Interviewer: The starting design is a nanobody against the phage gp6-like head-tail connector protein from Limosilactobacillus.

The target sequence is: MIDTQSMLDELCLDATDETTQLITDLLSQSESIIRDSVDKTKSIASYEQDPIFIRAAKTLCTQLYYDRTLTGGMSLGLQMMINHLKGEVGADGYKPNSTV

The nanobody sequence is: QVQLVESGGALVQPGGSLRLSCAASGFTLSTSLMRWYRQAPGKEREWVAGILGGGDWTSYEDSVEGRFTISRDDARNTVYLQMNSLKPEDTAVYYCTKLGFGSGGGGNFDYWGQGTQVTVSS

Folding the sequences together gives this model.
Amino acid sequence: MIDTQSMLDELCLDATDETTQLITDLLSQSESIIRDSVDKTKSIASYEQDPIFIRAAKTLCTQLYYDRTLTGGMSLGLQMMINHLKGEVGADGYKPNSTV
Amino acid sequence: QVQLVESGGALVQPGGSLRLSCAASGFTLSTSLMRWYRQAPGKEREWVAGILGGGDWTSYEDSVEGRFTISRDDARNTVYLQMNSLKPEDTAVYYCTKLGFGSGGGGNFDYWGQGTQVTVSS
């Protein structure tokens, strides 16, 4: 699990019952959205071993905090992190002949 | 594999109501960011409403807030747009979308339905 307090700190938010619940929910949603976009057959816990996944989840959480339905769109940096994760899952899950 | 099928569009009189449906398949709705867009003749597509899964967070474009309600039914994997107090300016093709990552053109919205026509006229 990504630490909620660490995310509150990144957003410069005081920890209250309301902010803690909101950020916990947004982080959980962000992890699920990213996992389902990359490979939903793998567990969240396995993705949390990848620092790119952690940064992507925090980045998405930040965007959702300020724009709950991403009306302004998703950052290119977030898209690049997701594409990187898609490449890693392909390499981990299926490894064809390495001569290519 | 992601499919979105809109239905429920019709011809209605001003002041009338419609409920649009978006049947989703190939992904879990409760973990997805879903939106409705619309496109009137000769205009660009515009965002109408959005719903973030799990938390039931919703947002609306200003001109529809208070009149339209986005919702979802996770058991049926379907998103709805309840449209009340319809006006002629609501006339458009309505599209259901799912946010995706790393797909081609047009930014961050990778999966679109075919659309359903709503016409508001007397």
């Amino acid at each position: 699990m990504i630490d909620t307090q660490s995310m509150l700190d990144e957003l410069c938010l005081d920890a209250t019952d309301e902010t803690t619940q909101l950020i916990t929910d947004l982080l959980s949603q962000s992890e699920s959205i990213i996992r389902d976009s990359v490979d939903k057959t793998k567990s969240i816990a396995s993705y949390e071993q990848d620092p790119i996944f952690i940064r992507a989840a925090k980045t998405l959480c930040t965007q959702l905090y300020y724009d709950r339905t991403l009306t302004g769109g998703m950052s290119l940096g977030l898209q690049m992190m997701i594409n990187h994760l898609k490449g890693e899952v392909g390499a981990d899950g299926y490894k064809p002949n390495s001569t290519v | 594999q992601v499919q979105l099928v809109e239905s429920g569009g019709a011809l209605v009189q001003p002041g009338g109501s419609l409920r649009l449906s978006c049947a989703a398949s190939g992904f879990t709705l409760s973990t997805s960011l879903m939106r409705w867009y619309r496109q009137a003749p000769g205009k660009e597509r515009e965002w109408v409403a959005g719903i973030l899964g799990g938390g039931d967070w919703t947002s609306y474009e200003d001109s529809v807030e208070g009149r339209f309600t986005i919702s979802r039914d996770d058991a049926r994997n379907t998103v709805y747009l309840q449209m009340n107090s319809l006006k002629p300016e609501d006339t458009a093709v309505y599209y259901c979308t799912k946010l995706g990552f790393g797909s081609g053109g047009g930014g961050n919205f990778d999966y679109w339905g075919q659309g359903t026509q709503v016409t508001v006229s007397s």

How does it sit on the target?

Designer: It has no reliable placement. All structures and binding effects here are computed rather than measured. Numbering is sequential along each chain, with no antibody scheme.

Interviewer: Is N to L at position 108, in the binder's CDR3 loop, expected to increase affinity?

Designer: No, a decrease is expected. Neither version settles convincingly on the target, so contacts cannot explain it. The starting design remains our template, the best so far.

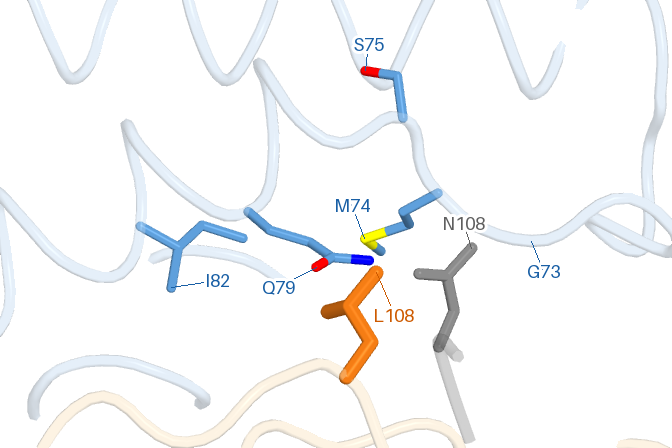
N to L at position 108 with target G73, M74, S75, Q79 and I82, showing the old side chain in gray, the new in orange and the target in blue. Throughout, dashed lines are the polar contacts of just the one model drawn; only those that persist from model to model count as bonds in the text.

Interviewer: Is binding preserved, improved or reduced following W to Y at position 57, in CDR2?

Designer: Improved, the prediction says. A credible pose appears, with Y57 lying against target L22, D25 and R68 and hydrogen bonding to D25. Tyrosine keeps an aromatic ring and adds a hydroxyl, which probably suits that acidic neighbour. This becomes the template.

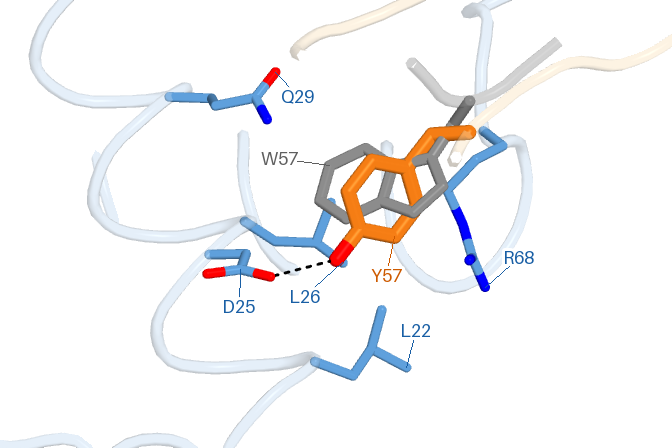
W to Y at position 57, with target L22, D25 and R68.

Interviewer: Does Y to F at position 57 make a stronger binder?

Designer: No, it is predicted to be much weaker. The placement becomes uncertain again. Phenylalanine lacks only the hydroxyl, suggesting that the bond to target D25 helps anchor the loop.

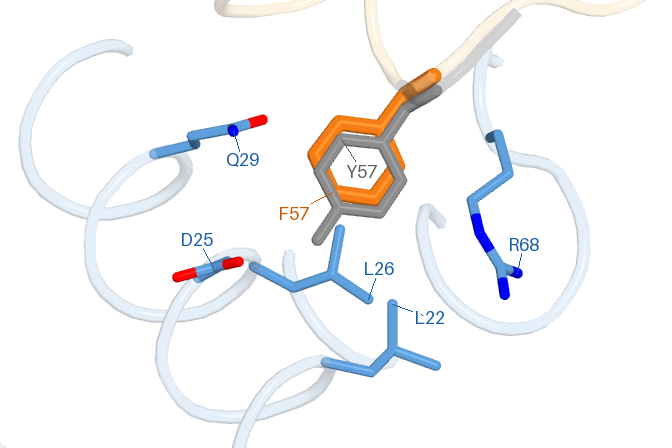
Y to F at position 57, with target L22, D25 and R68.

Interviewer: What's the verdict on G to I at position 54, also in CDR2?

Designer: Favourable, with a large predicted gain. Glycine only grazes target Q29, whereas isoleucine rests on D25, S28 and Q29 and makes a backbone hydrogen bond to Q29. Its branched side chain plausibly covers helix surface that glycine leaves bare. Elsewhere, binder K98 gains a salt bridge to target D36 as binder T31 loses its bond there. I54 joins the template.

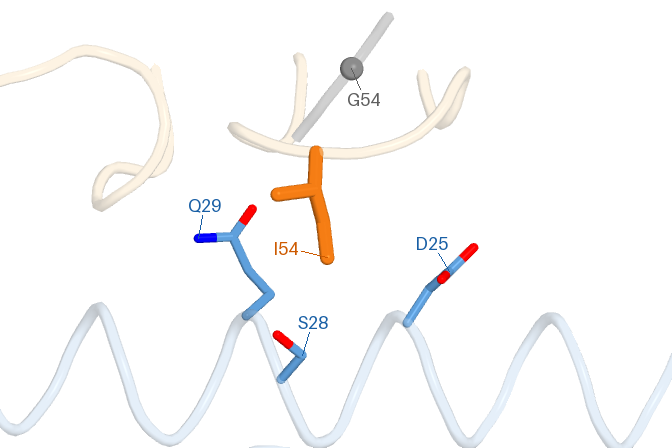
G to I at position 54, with target D25, S28 and Q29.

Interviewer: Is it correct that Y to N at position 57 outperforms the template?

Designer: No, it is expected to underperform badly. Asparagine touches and hydrogen bonds to target R68 but gives up L22 and D25, and binder K98 loses its salt bridge. The small amide seems unable to span the patch that tyrosine covers.

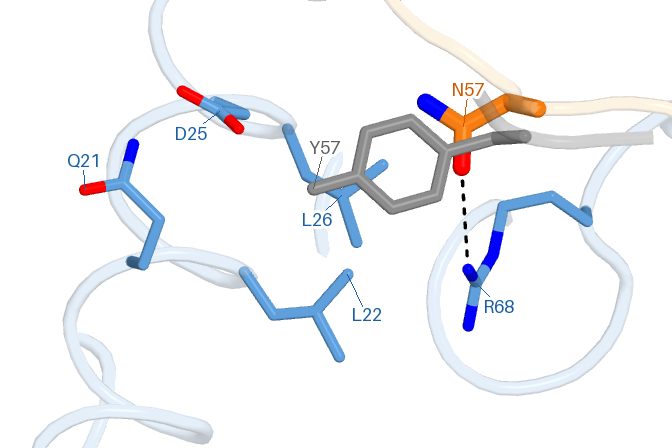
Y to N at position 57, with target L22, D25 and R68.

Interviewer: Should S to I at binder position 32, in CDR1, raise affinity?

Designer: No, a drop is predicted. Both residues merely brush target Q29, I33 and D36, so the extra bulk apparently buys nothing. Nearby, a backbone bond to Q29 shifts from binder S30 to T31, which loses its packing against target S32.

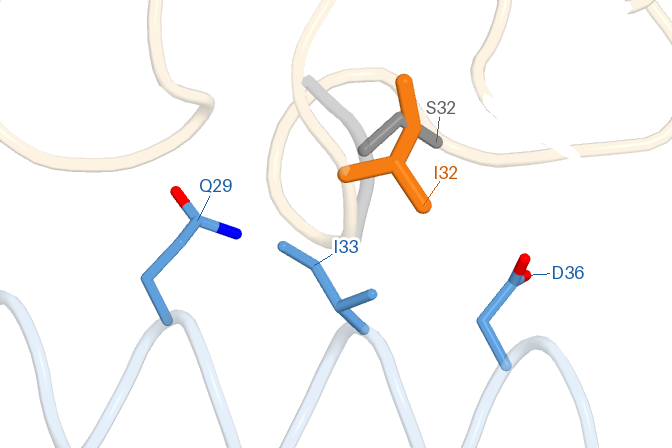
S to I at position 32, with target Q29, I33 and D36.

Interviewer: With I54 present, does Y to F at position 57 preserve, improve or reduce binding?

Designer: It sharply reduces predicted binding. The ring still meets target L22, D25 and R68, and even reaches L26, but the D25 hydrogen bond and binder K98's salt bridge disappear. Added packing seems a poor substitute for those polar links.

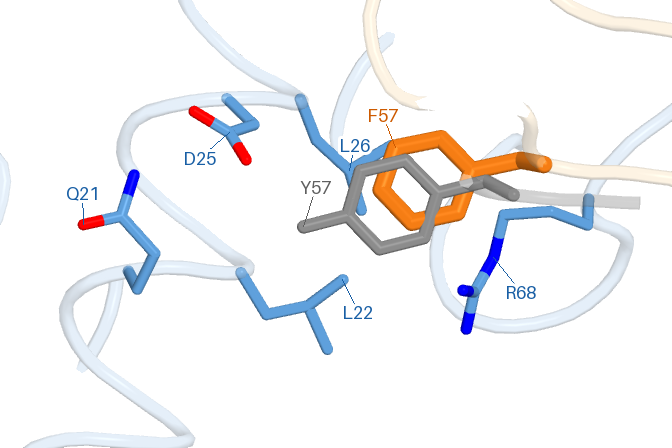
Y to F at position 57, with target L22, D25, L26 and R68.

Interviewer: Is the design with L to I at position 99, in CDR3, a stronger binder?

Designer: No, it is predicted to bind about as well. It keeps target L70 and trades M74 for I33, plausibly an even exchange between hydrophobic side chains of equal size. The template keeps leucine.

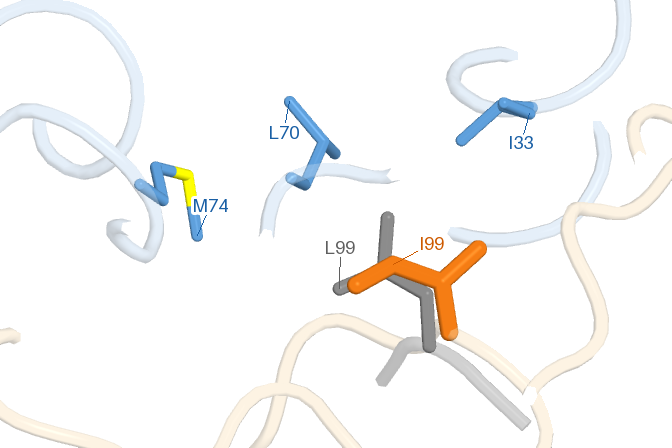
L to I at position 99, with target I33, L70 and M74.

Interviewer: And the verdict on L to F at position 99?

Designer: Favourable: modelled binding improves. Phenylalanine also trades target M74 for I33 while keeping L70. Since isoleucine has the same partners, the larger ring may simply fill this hydrophobic patch better. Among other shifts, binder L52 gains contact with target L64. F99 is carried forward.

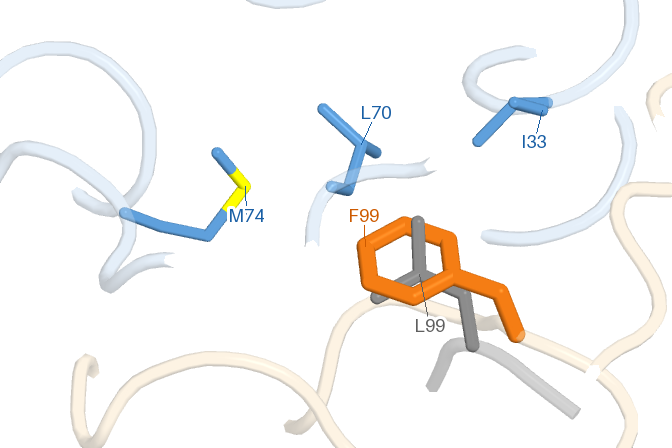
L to F at position 99, with target I33, L70 and M74.

Interviewer: Is it fair to say that F to N at position 99 beats the template?

Designer: No, it falls far short in the prediction. Asparagine only skims target I33, L70 and M74, and binder F101 loses target L60 and L78. A small polar group probably fits these greasy surroundings poorly and unsettles the loop.

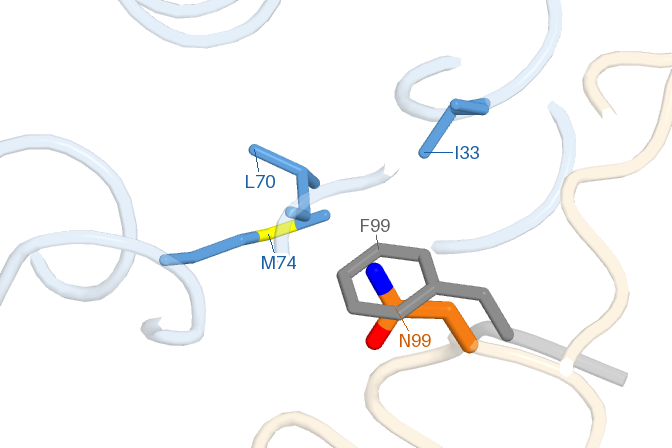
F to N at position 99, with target I33, L70 and M74.

Interviewer: Is I to T at position 54 expected to increase affinity?

Designer: No, a large decrease is expected. Threonine keeps the contacts with target Q29 and adds a hydrogen bond there, but lets go of D25 and S28. Covering the helix appears to matter more than an extra polar bond.

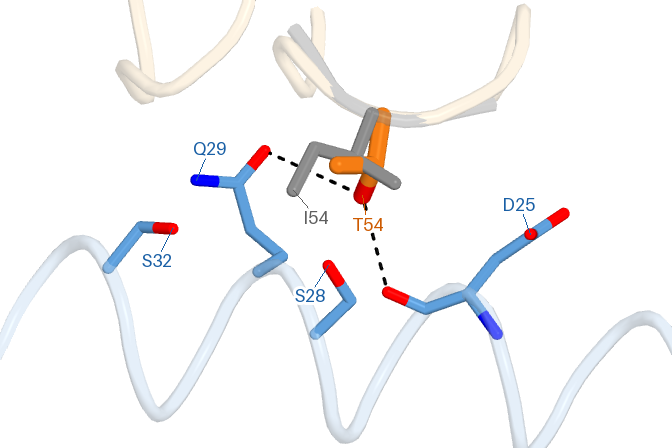
I to T at position 54, with target D25, S28 and Q29.

Interviewer: How does binding fare after G to S at position 105, in CDR3?

Designer: It is predicted to be preserved. Glycine makes only glancing contact with target Q79 and N83, and serine has no consistent partner, so little seems at stake here. The template is unchanged.

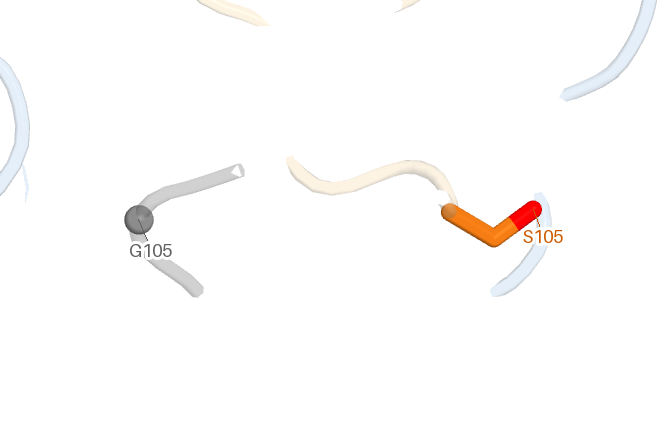
G to S at position 105, with the old binder overlaid on the new pose and no target residue near enough to draw.

Interviewer: Now that F99 is in place, does Y to F at position 57 give a stronger binder?

Designer: No, a far weaker one is predicted. The ring keeps target L22 and R68 but loses D25. The same penalty on different templates strengthens the case for the hydroxyl.

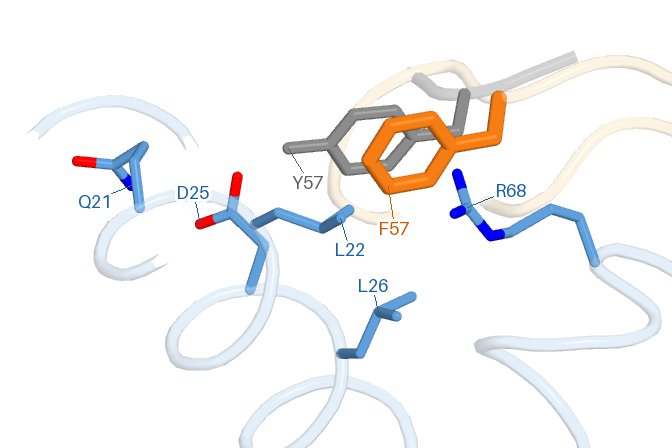
Y to F at position 57, with target L22, D25 and R68.

Interviewer: What's the verdict on I to G at position 54?

Designer: Unfavourable, with much weaker computed binding. Contacts with target D25, S28 and Q29 fall away, as does binder T31's backbone bond to Q29. F99 apparently cannot make up for the missing side chain.

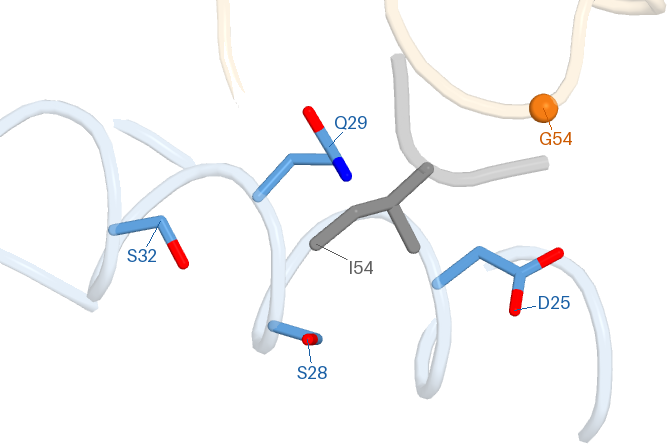
I to G at position 54, with target D25, S28 and Q29.

Interviewer: Does L to G at position 52, in CDR2, outperform the template?

Designer: No, it is predicted to do far worse. Leucine leans on target Q29 and L64, while glycine scarcely reaches R68 and T69. Binder L33 and R35 also lose contacts with target T69, and binder W47 with target T71, despite some new contacts elsewhere. Leucine may help seat this whole face.

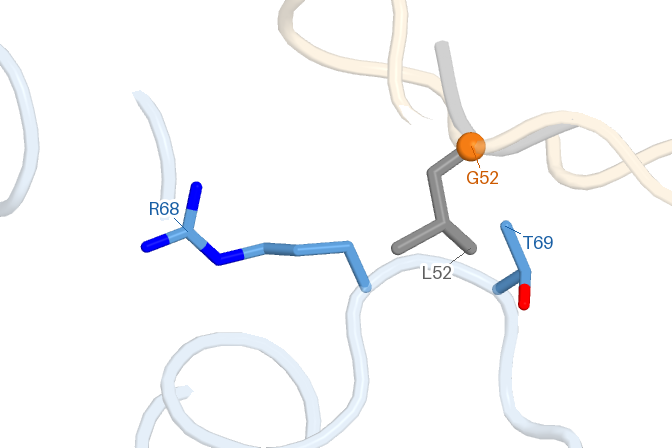
L to G at position 52, with the old binder overlaid on the new pose beside target R68 and T69.

Interviewer: Would T to Y at position 31, in CDR1, increase affinity?

Designer: No, a decrease is expected. The backbone bond to target Q29 survives and the ring adds packing against target S32, so the contacts do not explain the loss.

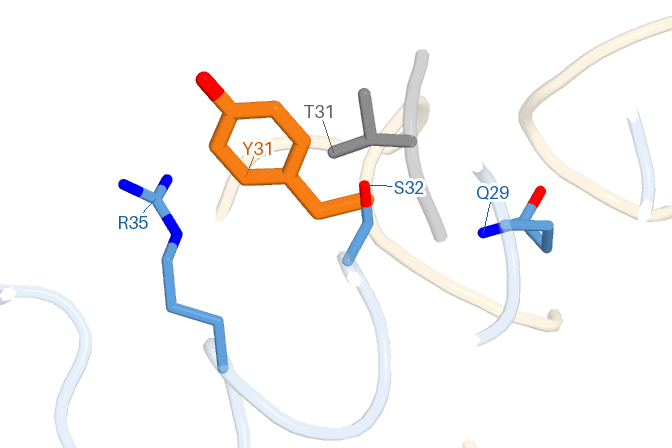
T to Y at position 31, with target Q29, S32 and R35.

Interviewer: Which design comes out best overall?

Designer: The one combining W to Y at position 57, G to I at position 54 and L to F at position 99. It has a confidently modelled interface and is predicted to bind far better than the start.

Its sequence is: QVQLVESGGALVQPGGSLRLSCAASGFTLSTSLMRWYRQAPGKEREWVAGILGIGDYTSYEDSVEGRFTISRDDARNTVYLQMNSLKPEDTAVYYCTKFGFGSGGGGNFDYWGQGTQVTVSS

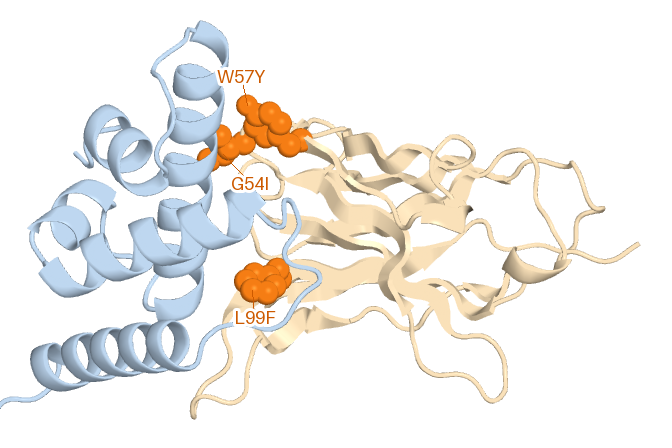
The final complex, with the target pale blue, the binder pale orange and the side chains changed from the start as orange spheres.

Interviewer: So what does this target want from a binder?

Designer: In CDR2, the predictions favour tyrosine at 57, with its hydroxyl bonded to target D25, and substantial hydrophobic side chains at 54 and 52, covering the helix around Q29 and reaching L64. In CDR3, they favour a large hydrophobic ring at 99 against target I33 and L70. Binder F101 meets a broad, mostly hydrophobic patch and K98 pairs with target D36, though no edit tests either directly.

The predictions argue against removing the hydroxyl at 57, shrinking 52 or 54, or putting a small polar residue at 99. Extra bulk is not enough in itself, since the larger side chains tried at binder positions 31 and 32 both lower expected binding.